# Side-chain swaps in a minibinder against a Paenibacillus CPCC domain protein

Target, a cysteine-rich CPCC domain-containing protein from Paenibacillus (possibly one domain of it): MKHYCPVCGFPDLDEKPYIKNSEAGSFDICPCCAFHFGYNPKHTIPEYRFSWIKNGAEWLSEEDKPNDWRLEMQLKNLGITLE

Starting minibinder, 94 residues: MKKYELVEAAPGGEPEGFSFAEIKGDIILVGPALYEIPKDTSDEEIKKIAREIAEEKIKKHLPEYEIRSVNAIKEYETEKHIAISIMVTVVKKN

The predicted pose of the binder on its target:
């Protein structure tokens, strides 16, 4: 089963990043935004997302990036609209 | 009296928890601001709160701009609160 990254909206995480209402993270790293669940503090997610977008929304793992990838479409997975 | 509380902004944020960046050349992205609000706040009220905050901040700090979008994002929950972030896009007035 695949899960969404709560930072950037990447749709294919192998492990659920957090247990509901818990600070317990998977310790996986999102291959897109590089957020490290359980290591990076959960409350820093909004700042991390903003900084990631500001710096060009670069992928940690370029080989995982889809050819037709668009930032605005991925952010819609989080309910974020840039338009 | 406010029904929400501003959480400490990221390093480098504006005094009221907002900062800004240019994205796609013509669009300025403002935020994020992070607020804790009561857990029983409805989705409709959350959107209203986010819009009111965004309008106040843009009018005060970026009066040459108008709001294009307001996003209220449910980031996490605590025992009594939901933490929401607010992310705004703006465009310069004609």
């Amino acid at each position: 089963m695949k899960h969404y990254c709560p930072v950037c909206g990447f749709p294919d995480l192998d492990e659920k990043p957090y247990i509901k209402n818990s600070e317990a993270g998977s310790f996986d790293i999102c291959p897109c935004c590089a957020f490290h669940f359980g290591y990076n503090p959960k409350h820093t997610i909004p700042e991390y997302r903003f900084s990631w977008i500001k710096n060009g929304a670069e992928w940690l793992s370029e080989e995982d990036k889809p050819n037709d990838w668009r930032l605005e479409m991925q952010l819609k997975n989080l309910g974020i609209t840039l338009e | 009296m406010k029904k929400y509380e501003l959480v400490e902004a990221a390093p480098g944020g504006e005094p009221e928890g907002f900062s800004f960046a240019e994205i796609k050349g013509d669009i300025i992205l403002v935020g994020p601001a992070l607020y804790e609000i009561p857990k029983d706040t409805s989705d409709e009220e959350i959107k209203k709160i986010a819009r009111e905050i965004a309008e106040e901040k843009i009018k005060k700090h970026l009066p040459e701009y108008e709001i294009r979008s307001v996003n209220a994002i449910k980031e996490y929950e605590t025992e009594k609160h939901i933490a929401i972030s607010i992310m705004v896009t703006v465009v310069k007035k004609n």

The site has a helical part and a loop part. In the helical part, target P46, F50 and I53 offer nonpolar surface among the polar H43, E47, R49 and K54. In the loop at the target's C-terminus, I80 to E83 offer both side chains to pack against and backbone groups for hydrogen bonding. The starting binder meets this site mainly with its β-strands.

Each round makes one or more swaps in the running best, initially the starting design, and is judged against it. All structures and outcomes are computed, and none is measured experimentally.

## Round 1: L29→E

With L29→E, in the binder's third strand, predicted affinity falls. Leucine lies against target F50 and I53, whereas glutamate keeps only F50. Binder I23 picks up contact with target I53, but binder T89 loses its hydrogen bond to the backbone of target L82. A carboxylate is probably a poor match for this nonpolar patch, and leucine stays.

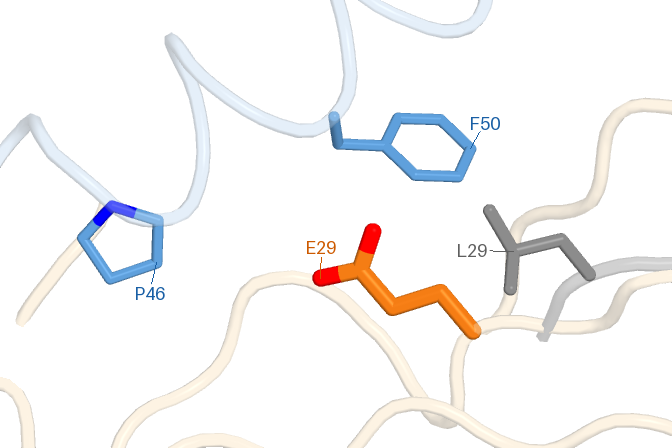
L29→E near target P46 and F50, with the old binder laid onto the new pose, the old side chain gray, the new one orange and target residues blue. Only one of the repeated predictions is pictured each time, with dashes for its possible hydrogen bonds; the text counts only contacts that most of the models share.

## Round 2: L29→F

The swap L29→F makes the modelled interaction weaker. Phenylalanine retains target F50 and I53 and also reaches L82, while binder M87 gains contact with target I80. However, the salt bridge from binder K24 to target E72 disappears. Nonpolar character alone seems insufficient here, perhaps because the ring fits differently from a branched chain. The swap is discarded.

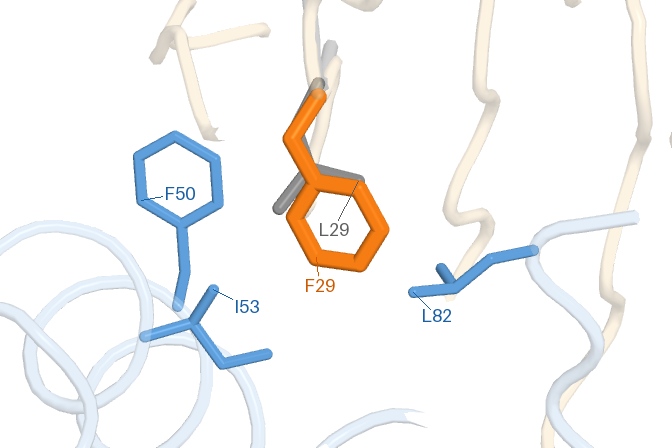
L29→F beside target F50, I53 and L82.

## Round 3: P11→R

Making P11→R in a binder loop leaves predicted affinity about the same. Proline only grazes target E47, and arginine packs against it. Their opposite charges look complementary, but no salt bridge appears, and the added contact brings no clear benefit. The starting design remains the running best.

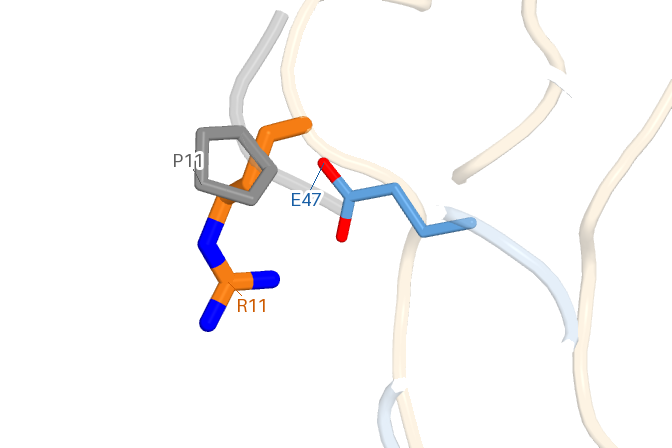
P11→R next to target E47.

## Round 4: S85→D

After S85→D, in the sixth strand, the design is far inferior by the score. Serine sits against target P46, but the aspartate variant has no reliable pose from which to read contacts. A plausible explanation is that the space suits a very small side chain and cannot accommodate a larger, strongly hydrated one. Serine is retained.

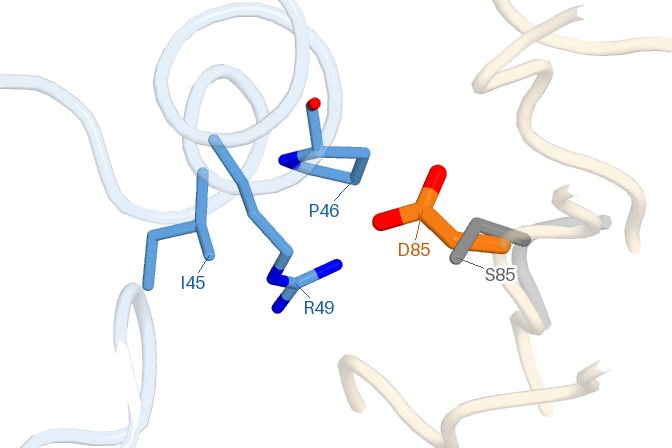
S85→D laid onto the earlier design's pose, with target I45, P46 and R49.

## Round 5: A9→E and L29→F

Combining the loop swap A9→E with L29→F weakens the modelled interaction. Alanine's faint contact with target E47 is lost, and phenylalanine this time makes no persistent contact where leucine met target F50 and I53. Binder M87 gains target I80. Since L29→F is unfavorable alone, the effect of A9→E is uncertain. Neither is kept.

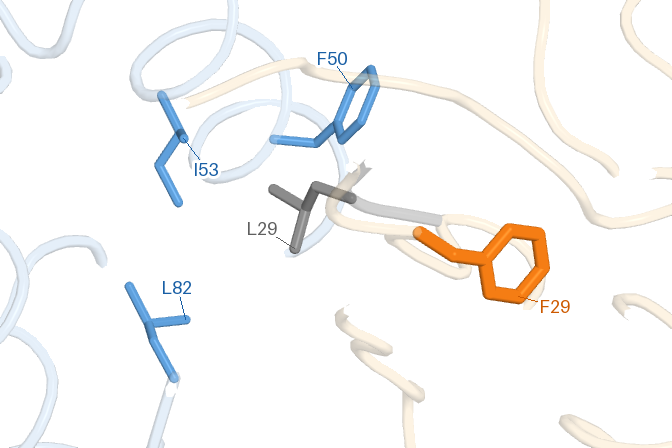
L29→F shown with target F50, I53 and L82.

## Round 6: R68→L and Y76→R

With R68→L and Y76→R, both in the fifth strand, predicted affinity rises. Binder R68 packs against target E83 and hydrogen-bonds to its backbone, while the replacement leucine only brushes L82 and E83. At binder position 76, tyrosine's packing on target H43 gives way to a glancing contact from arginine. Elsewhere, binder M87 gains contact with target R49.

Both swapped positions touch the target less, so their contacts do not explain the gain, and neither swap can be credited separately. The pair is carried forward in the new running best.

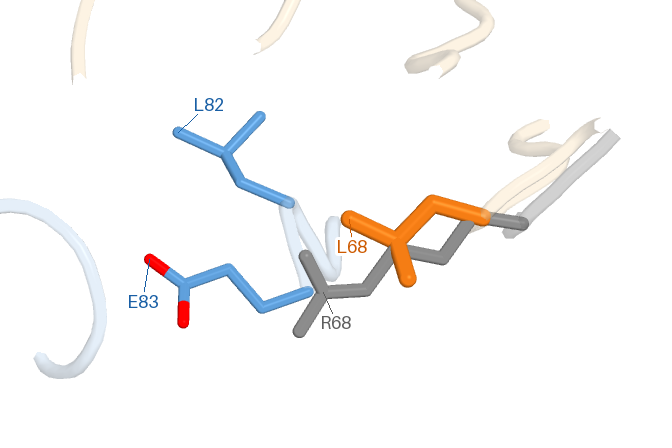
R68→L beside target L82 and E83.

## Round 7: P32→H

The loop swap P32→H makes the modelled interaction much weaker. Proline nestles against target P46, E47 and F50, and with histidine the binder cannot be placed confidently. Proline's compact ring probably supplies both a close fit and a restrained loop backbone, which histidine would not reproduce. The running best is unchanged.

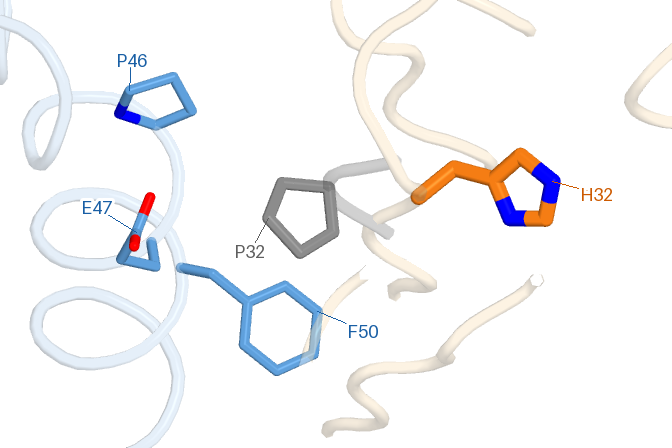
P32→H superimposed on the earlier design's pose, near target P46, E47 and F50.

## Round 8: E75→L and M87→W

Predicted affinity falls sharply with E75→L and M87→W, in the fifth and sixth strands. In the running best, binder E75 touches target P46 and forms a salt bridge with R49, while binder M87 lies against target R49 and I53. The variant yields no dependable pose. Leucine cannot form the salt bridge, and tryptophan may crowd the helix, but these effects cannot be separated. Both swaps are dropped.

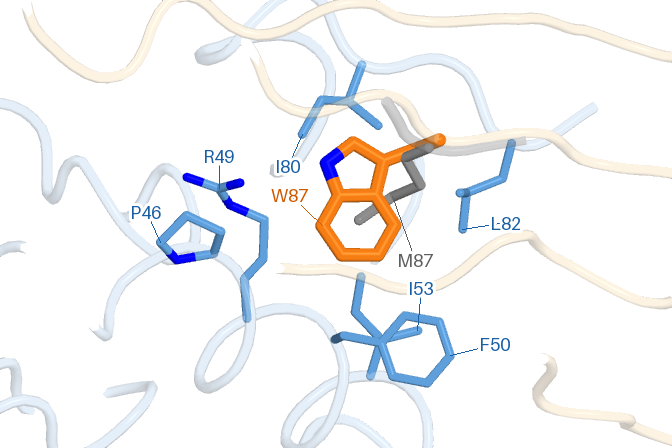
M87→W laid onto the earlier design's pose, among target P46, R49, F50, I53, I80 and L82.

## Round 9: A21→Q

The second-strand swap A21→Q is inferior by the score. Alanine contacts target F50 and K54, whereas glutamine keeps only K54. A methyl group apparently fits close to the aromatic ring in a way that the longer, polar side chain does not. Alanine stays.

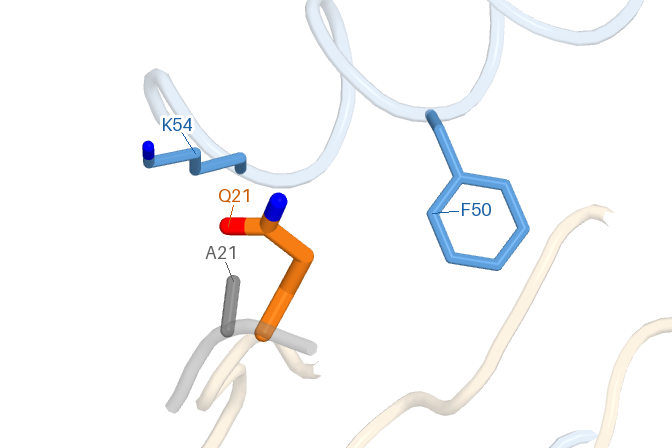
A21→Q next to target F50 and K54.

## Round 10: P11→A and N71→M

When P11→A accompanies the fifth-strand swap N71→M, the modelled interaction gets much weaker. Binder P11 packs against target E47 in the running best, and alanine hardly reaches it. Binder N71 touches target I80 and hydrogen-bonds to the backbone of T81. Methionine contacts target L75, I80 and T81 but loses that bond.

The pose also shifts. Binder I73 gains target R49 and L78, but binder A21 leaves target F50, binder S85 leaves target P46, and binder S69 loses its hydrogen bond to the target T81 backbone. Asparagine may help hold the strand in register with the target loop, although its swap is not tested alone. Neither change is kept.

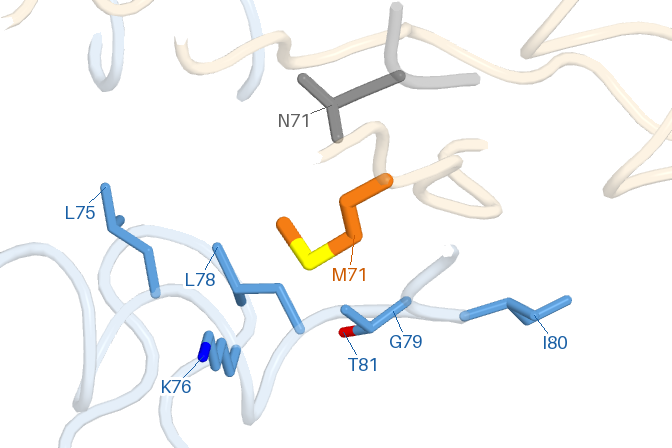
N71→M with target L75, K76, L78, G79, I80 and T81.

## Round 11: E75→D

With E75→D, predicted affinity falls steeply. Glutamate packs against target P46 and pairs with R49, while the aspartate variant has no trustworthy placement. Aspartate preserves the charge but is shorter by a methylene group, which suggests that reach matters. A need for both length and charge would also fit round 8. Glutamate remains.

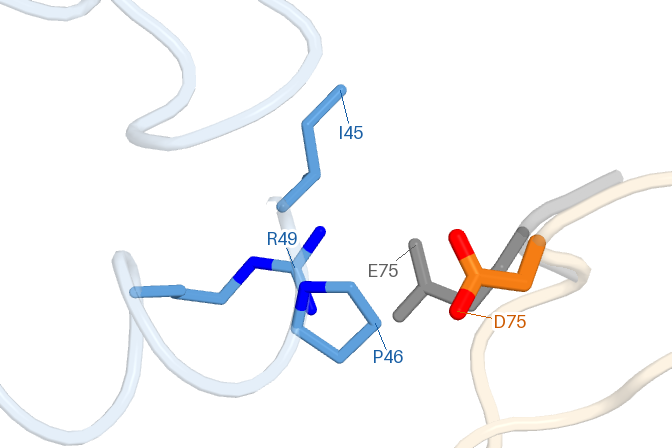
E75→D overlaid on the earlier design's pose, beside target I45, P46 and R49.

## Round 12: L29→M

The variant carrying L29→M is far inferior by the score. Leucine rests on target F50 and I53, but no convincing pose emerges with methionine, so contacts cannot explain why so mild a substitution costs so much. Together with the glutamate and phenylalanine results, this suggests a preference for leucine's particular branched shape. The swap is rejected.

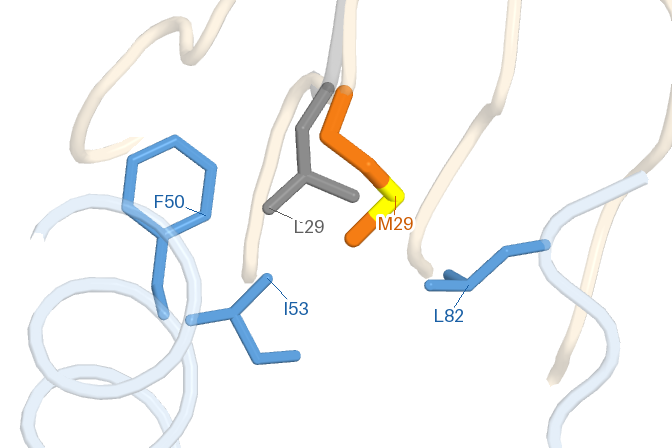
L29→M laid onto the earlier design's pose, with target F50, I53 and L82.

## Round 13: P32→M

Introducing P32→M greatly weakens the modelled interaction. Where proline meets target P46, E47 and F50, methionine leaves the binder without a reliable pose. A flexible nonpolar chain thus fares like histidine, supporting the inference that proline's compactness or backbone constraint is what counts. Proline stays.

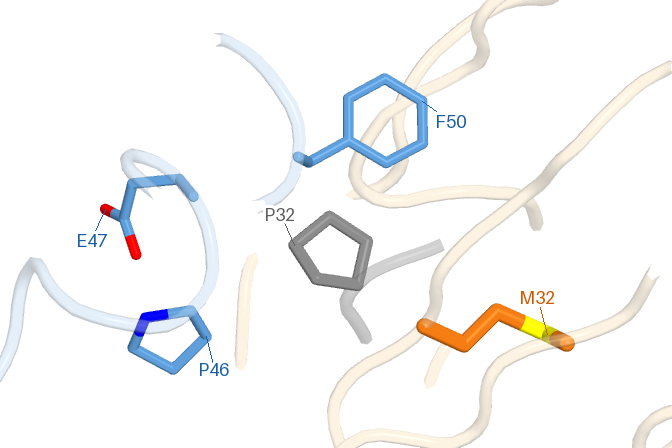
P32→M placed on the earlier design's pose, near target P46, E47 and F50.

## Round 14: I23→Y

With I23→Y, in the second strand, the modelled interaction gets stronger. Isoleucine only skims target I53, K54 and L82. Tyrosine packs against target I53, L71 and L82, and binder M87 also gains contact with L82. The larger ring probably fills nonpolar space between the target's helices and terminal loop that isoleucine leaves open. This swap joins R68→L and Y76→R in the running best.

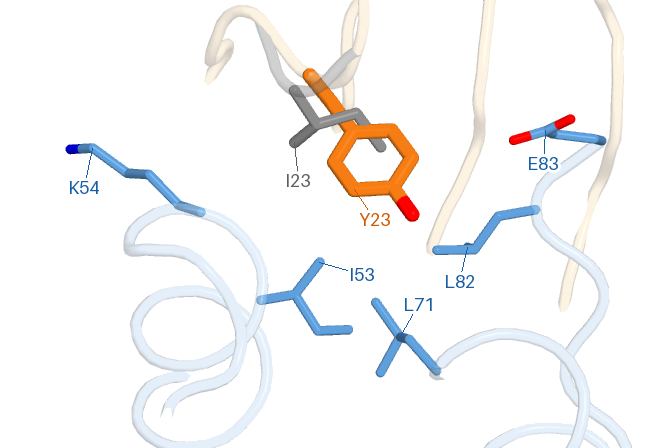
I23→Y among target I53, K54, L71, L82 and E83.

## Round 15: F20→L and L29→F

Pairing the second-strand swap F20→L with L29→F makes predicted affinity fall a long way. Binder F20 has no lasting target contact, and leucine there only grazes target F50 and K54. Phenylalanine at binder position 29 again adds target L82 to F50 and I53.

Binder Y23 gains a hydrogen bond to target E72 but loses I53, and binder M87 loses target R49 and L82. The new ring may displace its neighbors from useful packing, though F20→L could share in the loss. Both swaps are set aside.

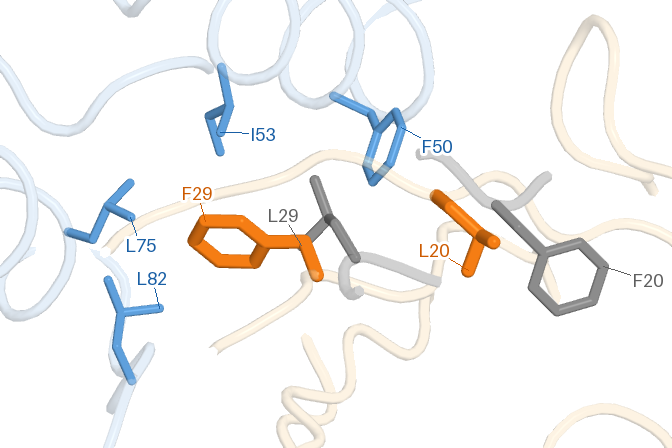
L29→F and F20→L with target F50, I53, L75 and L82.

## Round 16: I73→M and S85→N

Together, I73→M and S85→N, in the fifth and sixth strands, are far inferior by the score. The original isoleucine contacts target I80 and the serine contacts target P46, but the variant cannot be positioned with confidence. Asparagine resembles the aspartate of round 4 in size, so crowding could explain both results. The methionine may also contribute, and neither swap is retained.

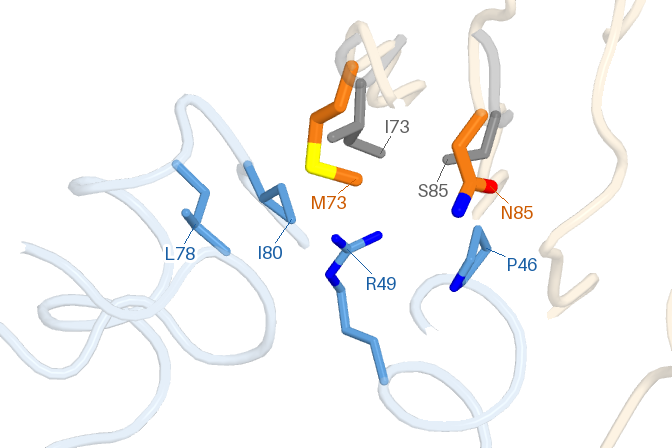
I73→M and S85→N laid onto the earlier design's pose, with target P46, R49, L78 and I80.

## Round 17: F20→V

After F20→V, the modelled interaction is essentially unchanged. Valine lightly touches target F50, where phenylalanine makes no consistent contact. Binder R76 gains packing on target H43, while binder S69 and M87 lose theirs on target L82. Binder position 20 appears peripheral to the interface, and the running best keeps phenylalanine.

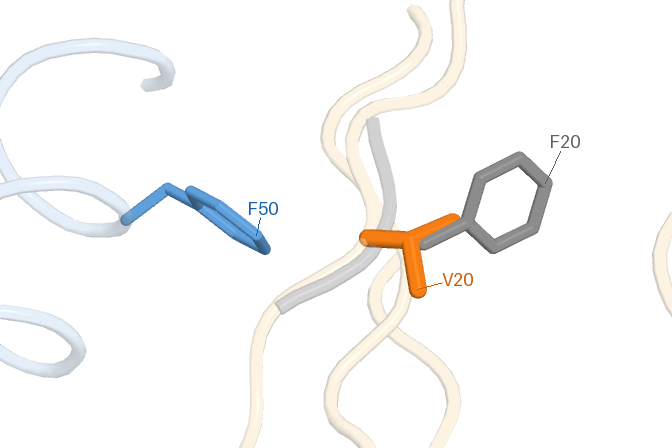
F20→V near target F50.

## Round 18: A21→L and S69→R

Predicted affinity falls greatly with A21→L and the fifth-strand swap S69→R. Leucine preserves alanine's contacts with target F50 and K54. Arginine packs against target T81 and E83, giving up serine's hydrogen bond to the T81 backbone and its contact with L82.

Binder Y23 trades target I53 for packing and a hydrogen bond with E72, and binder M87 loses target R49 and I53. Added bulk at either swapped position may disturb the central packing, and the lost backbone bond may add to the cost. Neither swap is adopted.

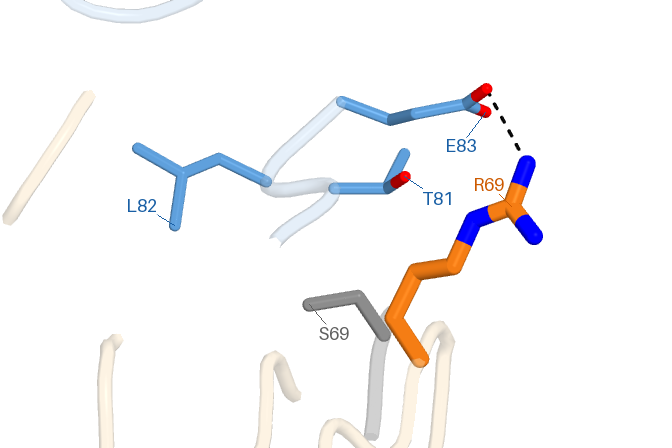
S69→R beside target T81, L82 and E83.

## The final design: I23→Y, R68→L and Y76→R

The overall best is the design from round 14. It is superior to the start by the score, and its interface is predicted with confidence.

Final sequence: MKKYELVEAAPGGEPEGFSFAEYKGDIILVGPALYEIPKDTSDEEIKKIAREIAEEKIKKHLPEYEILSVNAIKERETEKHIAISIMVTVVKKN

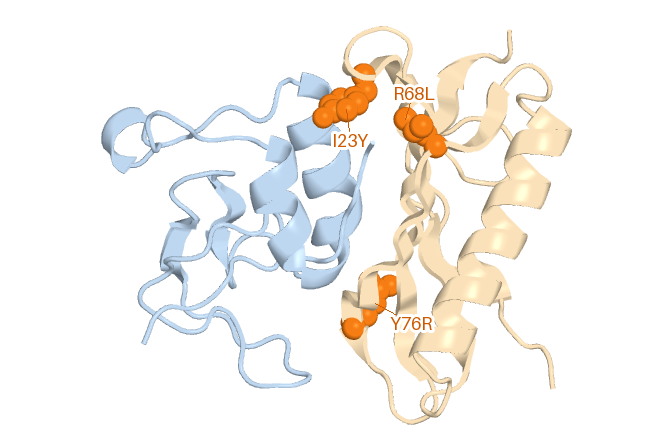
The whole final complex, with the target pale blue, the binder pale orange and the side chains from I23→Y, R68→L and Y76→R as orange spheres.

## What this target wants from a binder

The predictions favor closely fitted nonpolar packing over target P46, F50, I53 and L82. On the binder, that means a small alanine at 21, a branched leucine at 29 and a compact proline at 32, with M87 lying across the center. Position 23 is where extra bulk demonstrably helps the score, with tyrosine reaching target I53, L71 and L82.

They also favor polar groups of particular lengths: glutamate at binder position 75 to pair with target R49, and a small serine at 85 beside target P46. Binder S69, N71 and T89 hydrogen-bond to the backbone of target T81 and L82 and appear worth preserving, although S69 and N71 are changed only in double swaps and T89 is never varied. Binder L68 and R76 are favored as a pair for unclear reasons, while the single swaps at 11 and 20 make little difference.

The predictions argue against replacing binder L29 or P32, shortening E75, or enlarging A21 or S85. Even chemically conservative swaps can lower predicted affinity sharply here, and a new contact is best weighed against the packing and backbone hydrogen bonds lost around it.